# A three-helix binder against glycine reductase, read along its interface

The target is glycine reductase from a Bacilli bacterium; the stretch shown may be one domain of it. The binder is a minibinder of 67 residues, folded as three helices.

Target sequence: MILIVTNNPQVYEMCKDKNIIYLENQGFVDVLGKVRDLVHHNYMLLTHPLASNLMPDKTIYKTVILEQGSELDYGSLNVIEDAVFFASKVKRKLSTTLLTEDILEDMQLVDLEMVKDVLQEVMEG

Starting binder sequence: DDWEKLEKVVKRLAKFAAEVGDDKEDWKEYLKELREAFEKYIDYFKRRGFGGPLDKFIRLIDILLEQ

Predicted starting complex, target first:
């Protein structure tokens, strides 16, 4: 009962035959919001929502892997709430016109690499 | 290998940030805050067997802070 939540097209292409919620053309904040809702529905975080956030105003792609549980996991709740708070403190530049396709693909790769080991476990098990 | 590729991409993104005018000291302060936020929960993930990816991310942050 592993669930993948992502807006990253590279992750989607890798995992499209798995249990995945693909938030196509949605942003980082949208992914965090979905993850927070799932934690309130007893999903537990397997990966940290801030992994790959190396650039303060240019984090676009986010992948979070969760496991379905039977009760609210307070550890996961604390992690996601603190992640949302941390993200809310970051000044965002609103223009994406400075981002080339090559830069976007690099950001997609960094996001994928931060969850790749967990993804490989899910895909093989 | 895969780590060398990832490190190269991350350094390329750091160069891009500098080229578009991001302040290097502000970015380093952000990275320190990010590291602290991440470390707060690393034991939670390690107890569940998912600590390895977090160690990788911390290594990347430290490499960038050494630039």
């Amino acid at each position: 009962m592993i669930l993948i939540v992502t807006n990253n097209p590279q992750v989607y292409e890798m995992c499209k035959d798995k249990n995945i919620i693909y938030l196509e053309n949605q942003g980082f904040v949208d992914v965090l919001g979905k993850v927070r809702d799932l934690v309130h529905h007893n999903y537990m975080l397997l990966t940290h929502p801030l992994a790959s956030n190396l650039m303060p105003d240019k984090t676009i792609y986010k992948t979070v892997i969760l496991e379905q549980g039977s009760e609210l996991d307070y550890g996961s709740l604390n992690v996601i709430e603190d992640a949302v708070f941390f993200a809310s403190k970051v000044k965002r530049k609103l223009s994406t016109t400075l981002l080339t396709e090559d830069i976007l693909e690099d950001m997609q790769l960094v996001d994928l690499e931060m969850v790749k080991d967990v993804l490989q476990e899910v895909m093989e098990g | 290998d895969d780590w060398e590729k990832l490190e190269k991409v991350v350094k390329r993104l750091a160069k891009f940030a500098a080229e578009v005018g991001d302040d290097k000291e502000d970015w380093k302060e952000y990275l320190k805050e990010l590291r602290e936020a991440f470390e707060k929960y690393i034991d939670y993930f390690k107890r569940r067997g998912f600590g390895g990816p977090l160690d990788k991310f911390i290594r990347l942050i430290d490499i960038l802070l050494e630039q």

Everything said here about structure and binding is inferred by computation, not observed in an experiment.

## The site

The target offers three neighboring surfaces. Helical residues from Ile103 to Glu121 mix greasy side chains (Ile103, Met107, Leu109, Val110, Met114) with acidic ones (Asp106, Glu113, Asp117, Glu121). The loop from Leu46 to Lys58 brings Leu50, Leu54, Met55 and Pro56. Beyond it lie Asp73, Ser76, Asn78, Val79, Asp82 and Phe86.

In the starting binder, helix 1 faces the first surface, helix 2 runs over the loop and the third surface, and helix 3 touches parts of the first two. This binder is the first working design. Each step applies one or more swaps to the working design, which is replaced only when computed binding goes up.

## Helix 1 and the far ends of helices 2 and 3

Step 1 is L6K/F16Y/K56E. Computed binding goes down, and the working design stays. In helix 1, Leu6 rests on the target's Val110 and Glu113, while Lys6 keeps only Glu113. Phe16 touches Lys58, Leu99 and Ile103; Tyr16 keeps Ile103 alone. In helix 3, the Lys56 side chain hydrogen-bonds to the backbone of Glu113 and lies on Met114, but Glu56 holds neither. One likely factor is that Glu56 puts a negative charge near the acidic Glu113, though the three swaps cannot be separated.

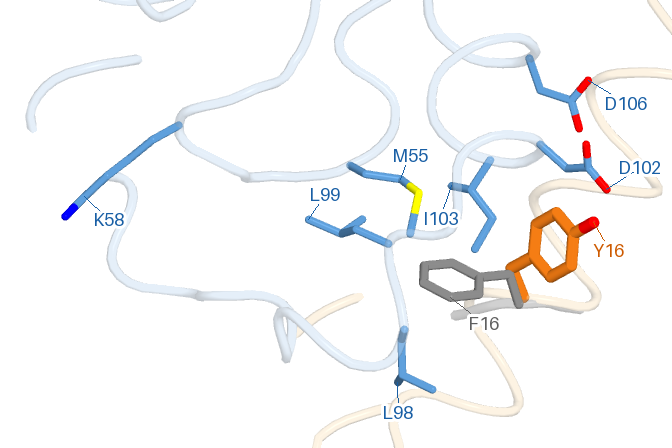
F16Y, with the old side chain in gray, the new one in orange, and target residues including Lys58, Leu99 and Ile103 in blue. Here and below, any dashes link polar atoms that lie close in one sampled model; a bond that most other predictions lack is treated as absent in the text.

Step 2 is D2Q/Y44N/F45M/F57M, and again computed binding goes down, leaving the working design as it was. At the start of helix 1, Asp2 has a salt bridge with the target's Lys116; Gln2 hydrogen-bonds to Glu113 instead. In helix 2, Tyr44 hydrogen-bonds to Asp73 and Ser76 and touches Gly75 and Val79, all of which Asn44 loses. Phe45 spans Leu45, Leu46, Thr47, His48 and Val79, but Met45 keeps only Val79. In helix 3, Met57 retains all of Phe57's neighbors: Ala51, Ser52, Leu54 and Met114. Asn44 is probably too short to replace Tyr44, but the blame is shared.

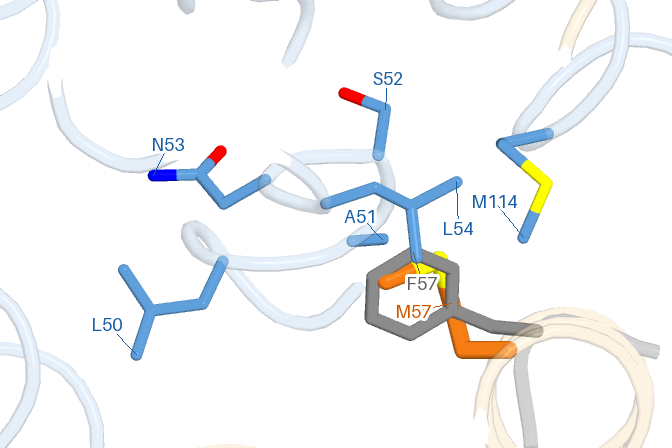
F57M beside the target's Ala51, Ser52, Leu54 and Met114.

Step 3 is V10F/E33V. Computed binding goes down, so neither swap is carried forward. In helix 1, Phe10 touches the same target residues as Val10, Leu54 and Val110. In helix 2, Val33 stays against Phe86, as Glu33 did. Elsewhere, Asp2 loses its salt bridge with Lys116, and Phe16 exchanges Lys58 for Met55. The contacts at the swapped positions do not explain the drop.

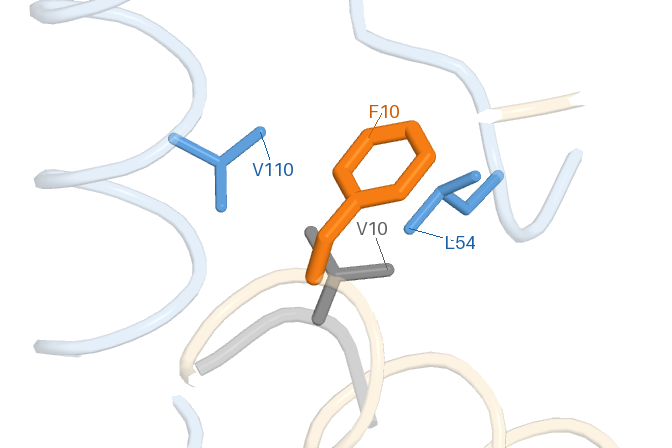
V10F beside the target's Leu54 and Val110.

Step 4 is F16W/F38M/Y44R. This time computed binding hardly moves, and the working design is kept. Trp16 holds Phe16's contacts with Lys58, Leu99 and Ile103 and adds Met55, Thr97 and Met107. In helix 2, Met38 keeps Phe38's contacts with His48 and Leu50 but gives up Ala51. Arg44 forms a salt bridge with Asp73 and still hydrogen-bonds to Ser76, yet leaves Val79. The positive charge of Arg44 suits Asp73, and gains like this may simply offset the losses.

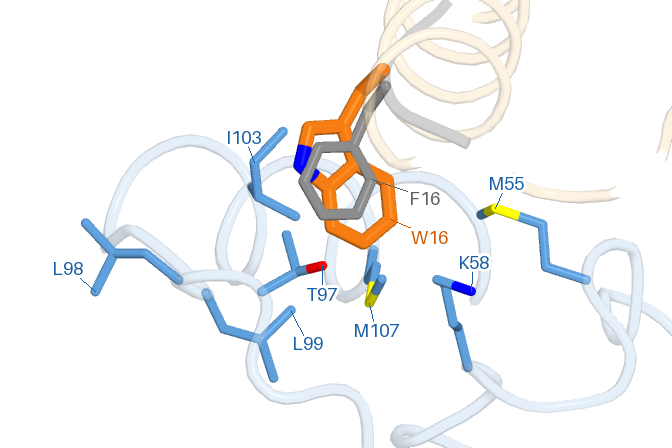
F16W among target residues including Met55, Thr97, Ile103 and Met107.

Step 5 is L6R/V9A/F50I/L60M, for which computed binding goes down; the working design is unchanged. Arg6 gains a salt bridge with Glu113 and touches Leu109, but it leaves Val110 and comes near the like-charged Lys116. Ala9 keeps Val9's contact with Asp106 and loses Leu109. In helix 3, Ile50 stays on Leu46 without Phe50's contact with Val118, while Met60 keeps Met114 and adds Leu54. A charged side chain probably suits Val110 less well than Leu6 does, a reading that also fits Lys6 in step 1. Neither step isolates the position.

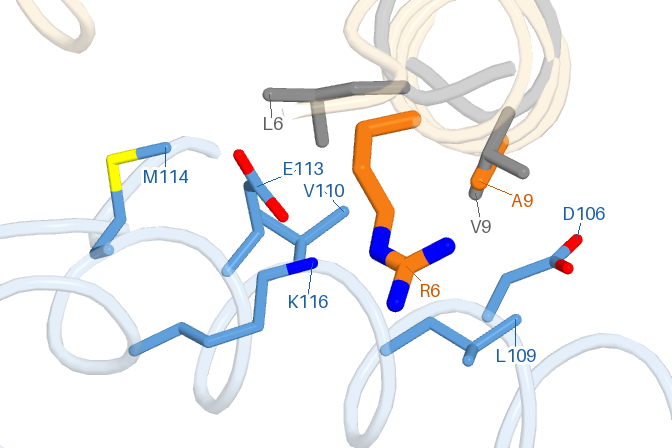
L6R and V9A beside target residues including Asp106, Leu109, Val110 and Glu113.

## The start of helix 1 and the loop after it

Step 6 is D2R/D22Y. Computed binding goes up, and both swaps enter the working design. Where Asp2 paired with Lys116, Arg2 forms salt bridges with Glu113 and Asp117, and its side chain hydrogen-bonds to the backbone of Glu113. In the loop after helix 1, Asp22 has a salt bridge with Lys58 but sits near the like-charged Asp57. Tyr22 hydrogen-bonds to Asp57 and lies against Met55 and Leu94. Each swap removes a negative charge close to target acids, which plausibly helps, though their shares are unknown.

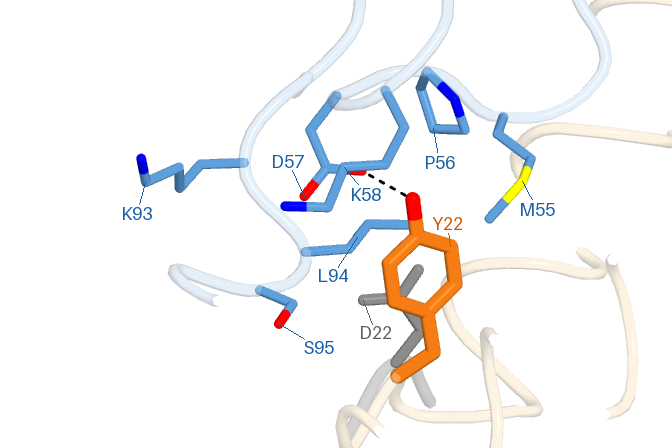
D22Y beside target residues including Met55, Asp57, Lys58 and Leu94.

Step 7 is L6W/L13R/G49Y, and computed binding goes down by a large margin. The working design remains that of step 6. Trp6 keeps Val110 and Glu113, adds Met114 and a side-chain hydrogen bond to the backbone of Val110, and loses Leu109. Farther along helix 1, Arg13 gains a salt bridge with Asp106 and still touches Ile103, but leaves Met55. Tyr49, between helices 2 and 3, reaches Leu46 where Gly49 touched nothing lastingly. Arg13 may pay for placing a charge near greasy neighbors, but the contacts do not account for so large a fall.

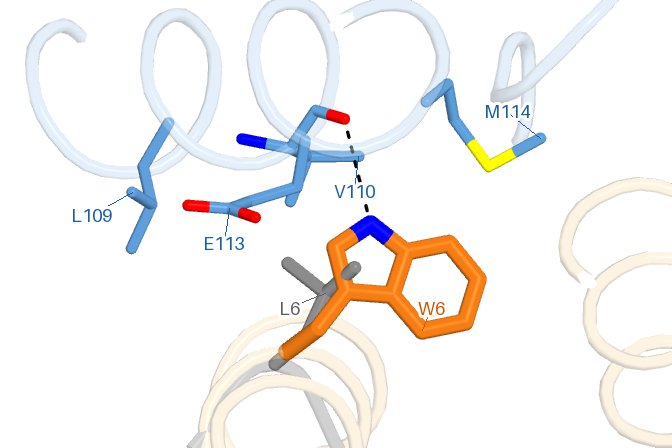
L6W beside the target's Leu109, Val110, Glu113 and Met114.

Step 8 is V10F/Y22R/P53L. Here too computed binding goes far down, and nothing is carried forward. Phe10 settles on Leu54 and Val110, where Val10 only grazes Leu54. Arg22 forms a salt bridge with Asp57 but gives up Tyr22's contacts with Met55 and Leu94. In helix 3, Leu53 stays on Met114, just as Pro53 does. Trading Tyr22's greasy contacts for a single charge pair may be a poor exchange, although three swaps changed together.

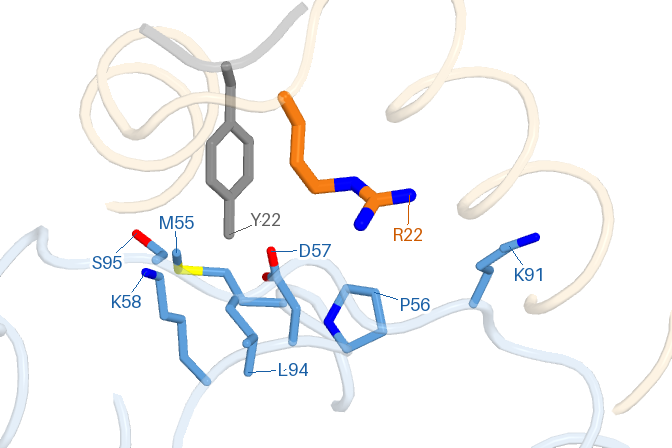
Y22R beside target residues including Met55, Asp57 and Leu94.

Step 9 is V10G/Y22W/L34M/F57Y, which sends computed binding down; the working design holds. Gly10, like Val10, only brushes Leu54. Trp22 shifts to Pro56 and Lys93, losing Met55, Leu94 and the hydrogen bond to Asp57. In helix 2, Met34 keeps Leu34's contacts with Leu50 and Phe86 but not Asn53. Tyr57 retains Phe57's neighbors and adds side-chain hydrogen bonds to the backbones of Ser52 and Asn53. Glycine is flexible and tends to loosen a helix, which is one possible cost among several.

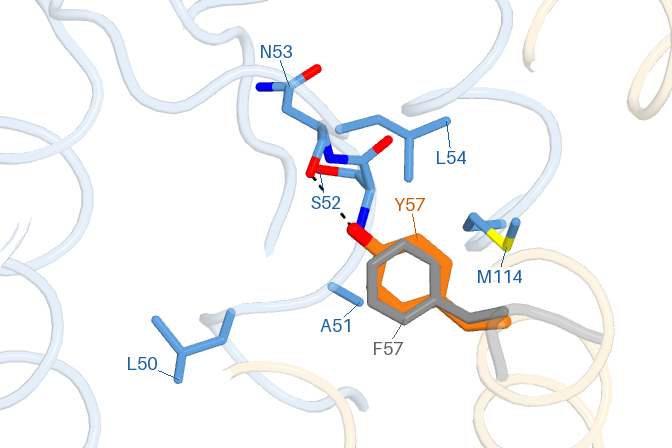
F57Y beside target residues including Ala51, Ser52, Asn53 and Met114.

## The middle of helix 2

Step 10 is Y30R alone. Computed binding stays about level, and the working design keeps Tyr30. That residue touches Pro56, Phe86 and Val90, and its side chain hydrogen-bonds to the backbone of Asn53. Arg30 has no lasting contact with the target. Elsewhere, Val9 gains Leu109 and Val10 settles on Leu54, which may compensate for what position 30 gives up.

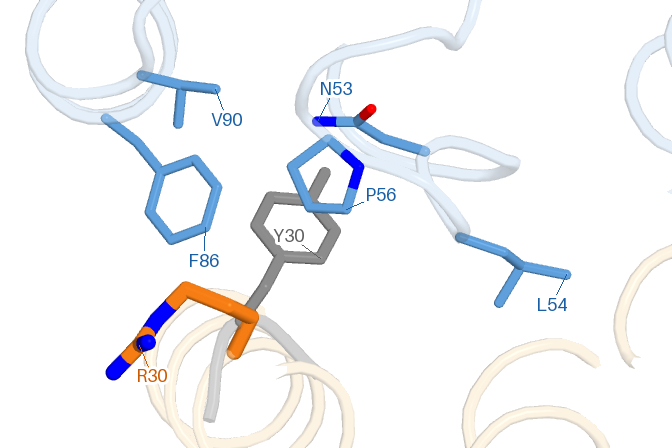
Y30R beside target residues including Asn53, Pro56, Phe86 and Val90.

Step 11 is A37I, also alone. Computed binding goes up, so Ile37 joins the working design. One turn or so from position 41, Ala37 touches only the target's Phe86; Ile37 keeps that contact and adds Leu50. The larger greasy side chain probably covers more of this greasy patch. With no other swap in the step, the gain belongs to this one.

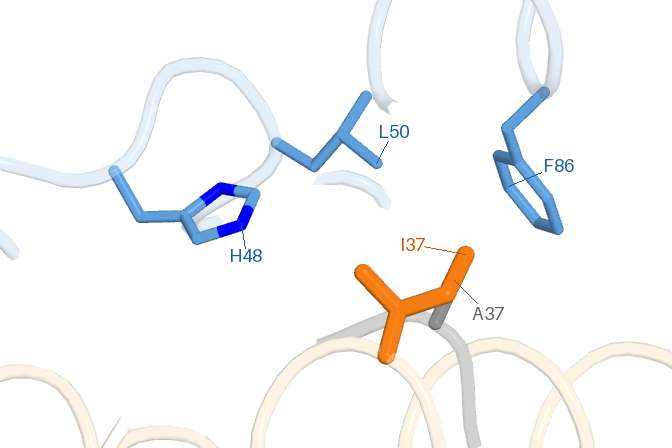
A37I beside the target's His48, Leu50 and Phe86.

Step 12 is Y41W/K56I. Computed binding goes down, and the working design stays put. Tyr41 hydrogen-bonds to Asp82 and to the backbone of Asn78. Trp41 keeps the first bond, loses the second and adds contact with His48. In helix 3, Lys56 has a salt bridge with Glu113, a hydrogen bond to that residue's backbone and contact with Met114; Ile56 keeps only Met114. Having no charge to pair with Glu113 may count against Ile56, but Trp41 could contribute as well.

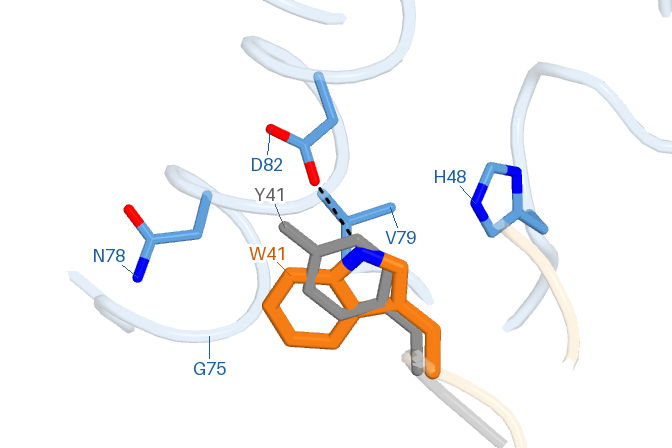
Y41W beside target residues including His48, Asn78, Val79 and Asp82.

Step 13 is Y30F/L31A, and computed binding goes down by a lot. Neither swap is kept. Phe30 stays on Pro56 and Phe86 and touches Asn53, but loses Tyr30's hydrogen bond to the Asn53 backbone. Leu31 lies against Leu54, while Ala31 touches nothing lastingly. Since Y30R alone changed little, the small Ala31 is the likelier suspect, though this step does not isolate it.

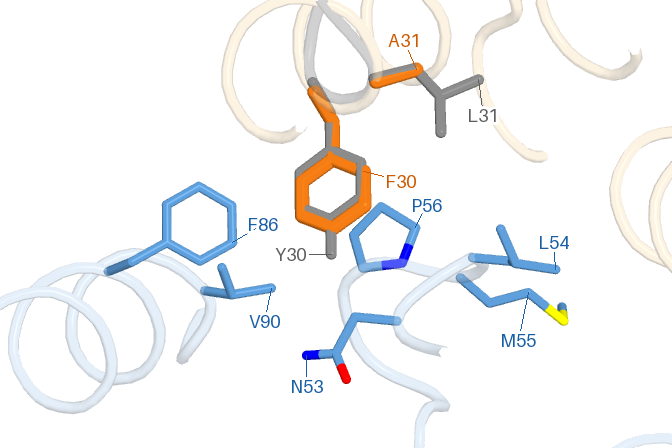
Y30F and L31A beside target residues including Asn53, Leu54, Pro56 and Phe86.

## The start of helix 3 and its neighbors

Step 14 is F50R alone. Computed binding is essentially unchanged, and the working design retains Phe50. This residue touches the target's Leu46 and Val118; Arg50 leaves both and forms a salt bridge with Glu121. The charge pair seems to stand in for the greasy contacts at this position.

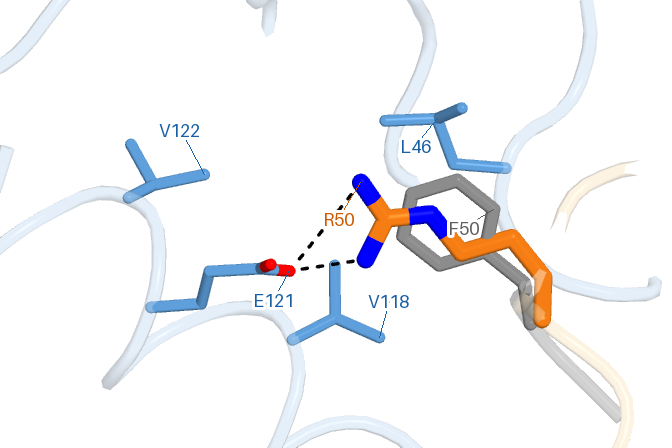
F50R beside target residues including Leu46, Val118 and Glu121.

Step 15 is R2V/Y22H/F50W. Computed binding goes far down, and the working design is not altered. Arg2 has salt bridges with Glu113 and Asp117, whereas Val2 merely grazes Glu113. His22 keeps Tyr22's hydrogen bond to Asp57 but loses its contacts with Met55, Pro56 and Leu94. Trp50 holds Leu46 and Val118 and adds Glu121. Val2 has no charge to answer the target's acids, a probable part of the loss, alongside whatever the other two swaps do.

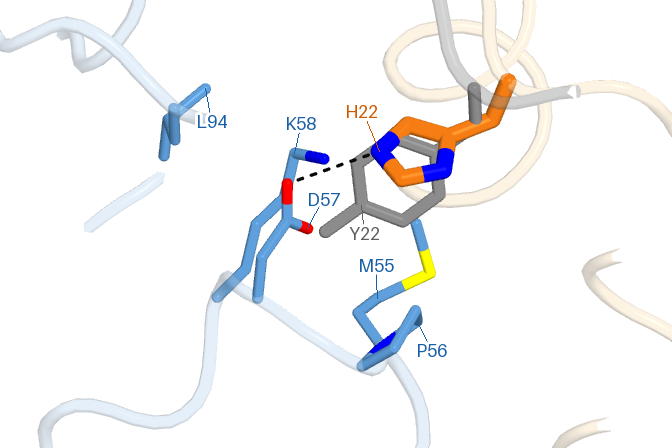
Y22H beside target residues including Met55, Pro56, Asp57 and Leu94.

Step 16 is V9A/V20A/F38I/F50R. Computed binding goes up, and all four swaps pass into the working design. Ala9 keeps Asp106 but not Leu109, and Ala20, near the end of helix 1, only skims Thr97. Ile38 stays on His48 and Leu50 without Phe38's contact with Ala51. Arg50 again pairs with Glu121. Meanwhile Leu13 gains Met55 and Met107, and Phe16 gains Thr97. The smaller side chains may leave room for those contacts. F50R changed little alone, but no other swap here is isolated.

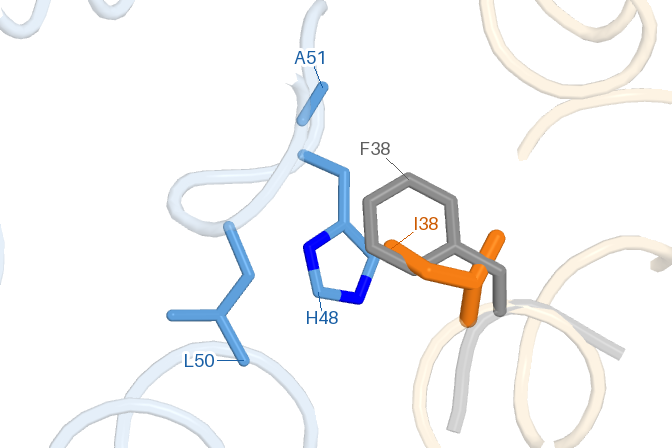
F38I beside the target's His48, Leu50 and Ala51.

## Helix 1 and helix 2 over the Leu54 loop

Step 17 is A9P/V10P/R48K/K56Q, and computed binding goes down heavily. The working design is still that of step 16. Pro9 keeps contact with Asp106, but Pro10 loses Val10's contact with Leu54. Near the end of helix 2, Lys48 preserves Arg48's side-chain hydrogen bond to the backbone of Leu45. Gln56 only skims Glu113 and Met114, where Lys56 rests on Met114. Arg2 also loses both salt bridges. Proline usually disrupts a helix, so two in a row probably disturb helix 1.

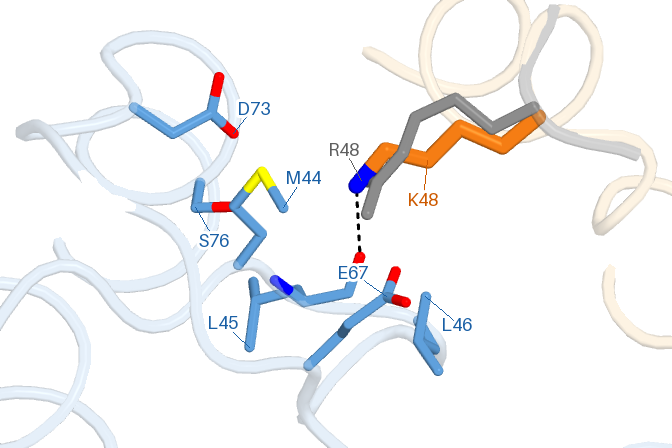
R48K beside target residues including Leu45, Leu46 and Asp73.

Step 18 is K5R/W27Y/Y44F/R48I. Computed binding shows little change, and the working design is retained. In helix 1, Arg5 touches Leu109 more lightly than Lys5. At the start of helix 2, Tyr27 matches Trp27: contact with Pro56 and a side-chain hydrogen bond to the backbone of Leu54. Phe44 loses Tyr44's hydrogen bonds to Asp73 and Ser76 but gains Val79. Ile48 gives up the hydrogen bond to the Leu45 backbone and rests on Leu46. New greasy contacts may balance the lost polar ones.

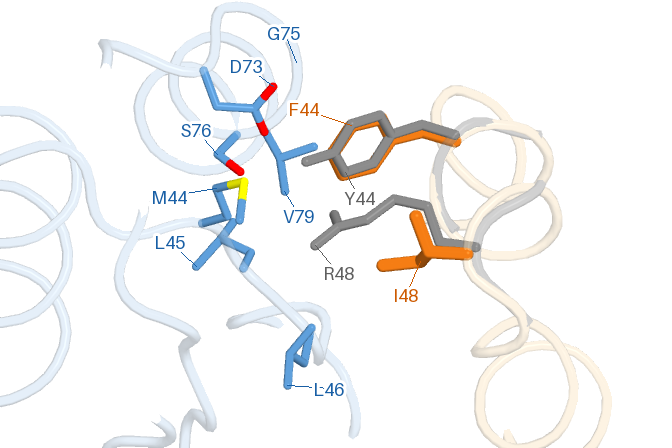
Y44F and R48I beside target residues including Leu46, Asp73, Ser76 and Val79.

Step 19 is V10A/A17N/W27Y. Computed binding goes up, and the three swaps become part of the working design. Ala10 only grazes Leu54 and Val110. Asn17, late in helix 1, rests on Met55 and its side chain hydrogen-bonds to the backbone of Leu54; Ala17 barely met Met55. Tyr27 again keeps both of Trp27's contacts. Elsewhere, Tyr22 hydrogen-bonds to the backbone of Lys91, and Asp26 forms a salt bridge with Lys91. Asn17's added polar contact is a plausible source of the gain, but the step does not isolate it.

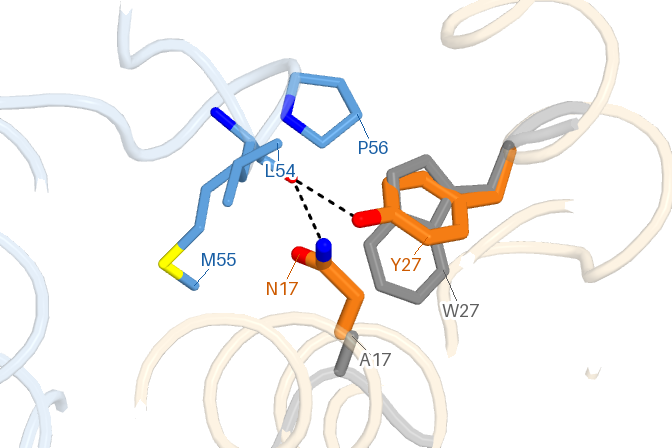
W27Y and A17N beside the target's Leu54, Met55 and Pro56.

## The final design

The design from step 19 is the best overall, with computed binding far above that of the starting binder.

Final binder sequence: DRWEKLEKAAKRLAKFNAEAGYDKEDYKEYLKELREIIEKYIDYFKRRGRGGPLDKFIRLIDILLEQ

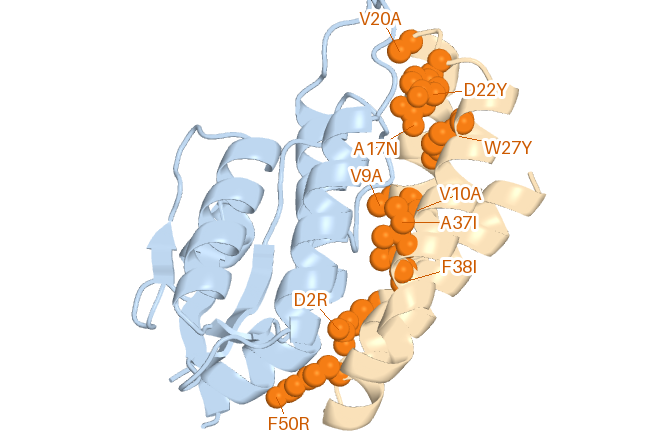
The whole final complex, with the target in pale blue, the binder in pale orange, and the side chains that differ from the start shown as orange spheres.

## What this target wants from a binder

The predictions favor a positive charge at the start of helix 1. Arg2 faces Glu113 and Asp117, and both the step that brought it in and the step that removed it fit this, though each carried other swaps. Farther along, Leu6, Leu13 and Phe16 cover the greasy stripe from Ile103 to Met114. Every set that replaced Leu6 did worse, whether with Lys, Arg or Trp. Trp16 was tolerated in a mixed set.

At positions 9 and 10, small Ala is compatible with the best predictions. Sets with Phe, Gly or Pro at position 10 all did worse, and proline is best kept out of this helix. Asn17 adds a polar contact with the Leu54 backbone.

In the loop after helix 1, an aromatic side chain with a hydroxyl looks best: sets with Arg, His or Trp in place of Tyr22 all lost ground. Tyr27 can stand in for Trp27.

In helix 2, Ile37 has the clearest support, because it was tested alone against Phe86 and Leu50. Ile38 suits the neighboring His48 and Leu50. Leu31 seems worth keeping, though its contact with Leu54 comes and goes. Position 30 tolerates Arg when changed alone. Position 44 accepts Tyr, Arg or Phe in the sets tried, while the set with Asn did worse.

In helix 3, Arg50 pairs with Glu121 and performs about as well as Phe50. Lys56 and Phe57 are the safer choices, since every set that changed either one did worse. The predictions advise against negative charge beside the target's acids and against giving up greasy cover around Met55 and Val110. They also show that a longer list of contacts does not guarantee stronger computed binding.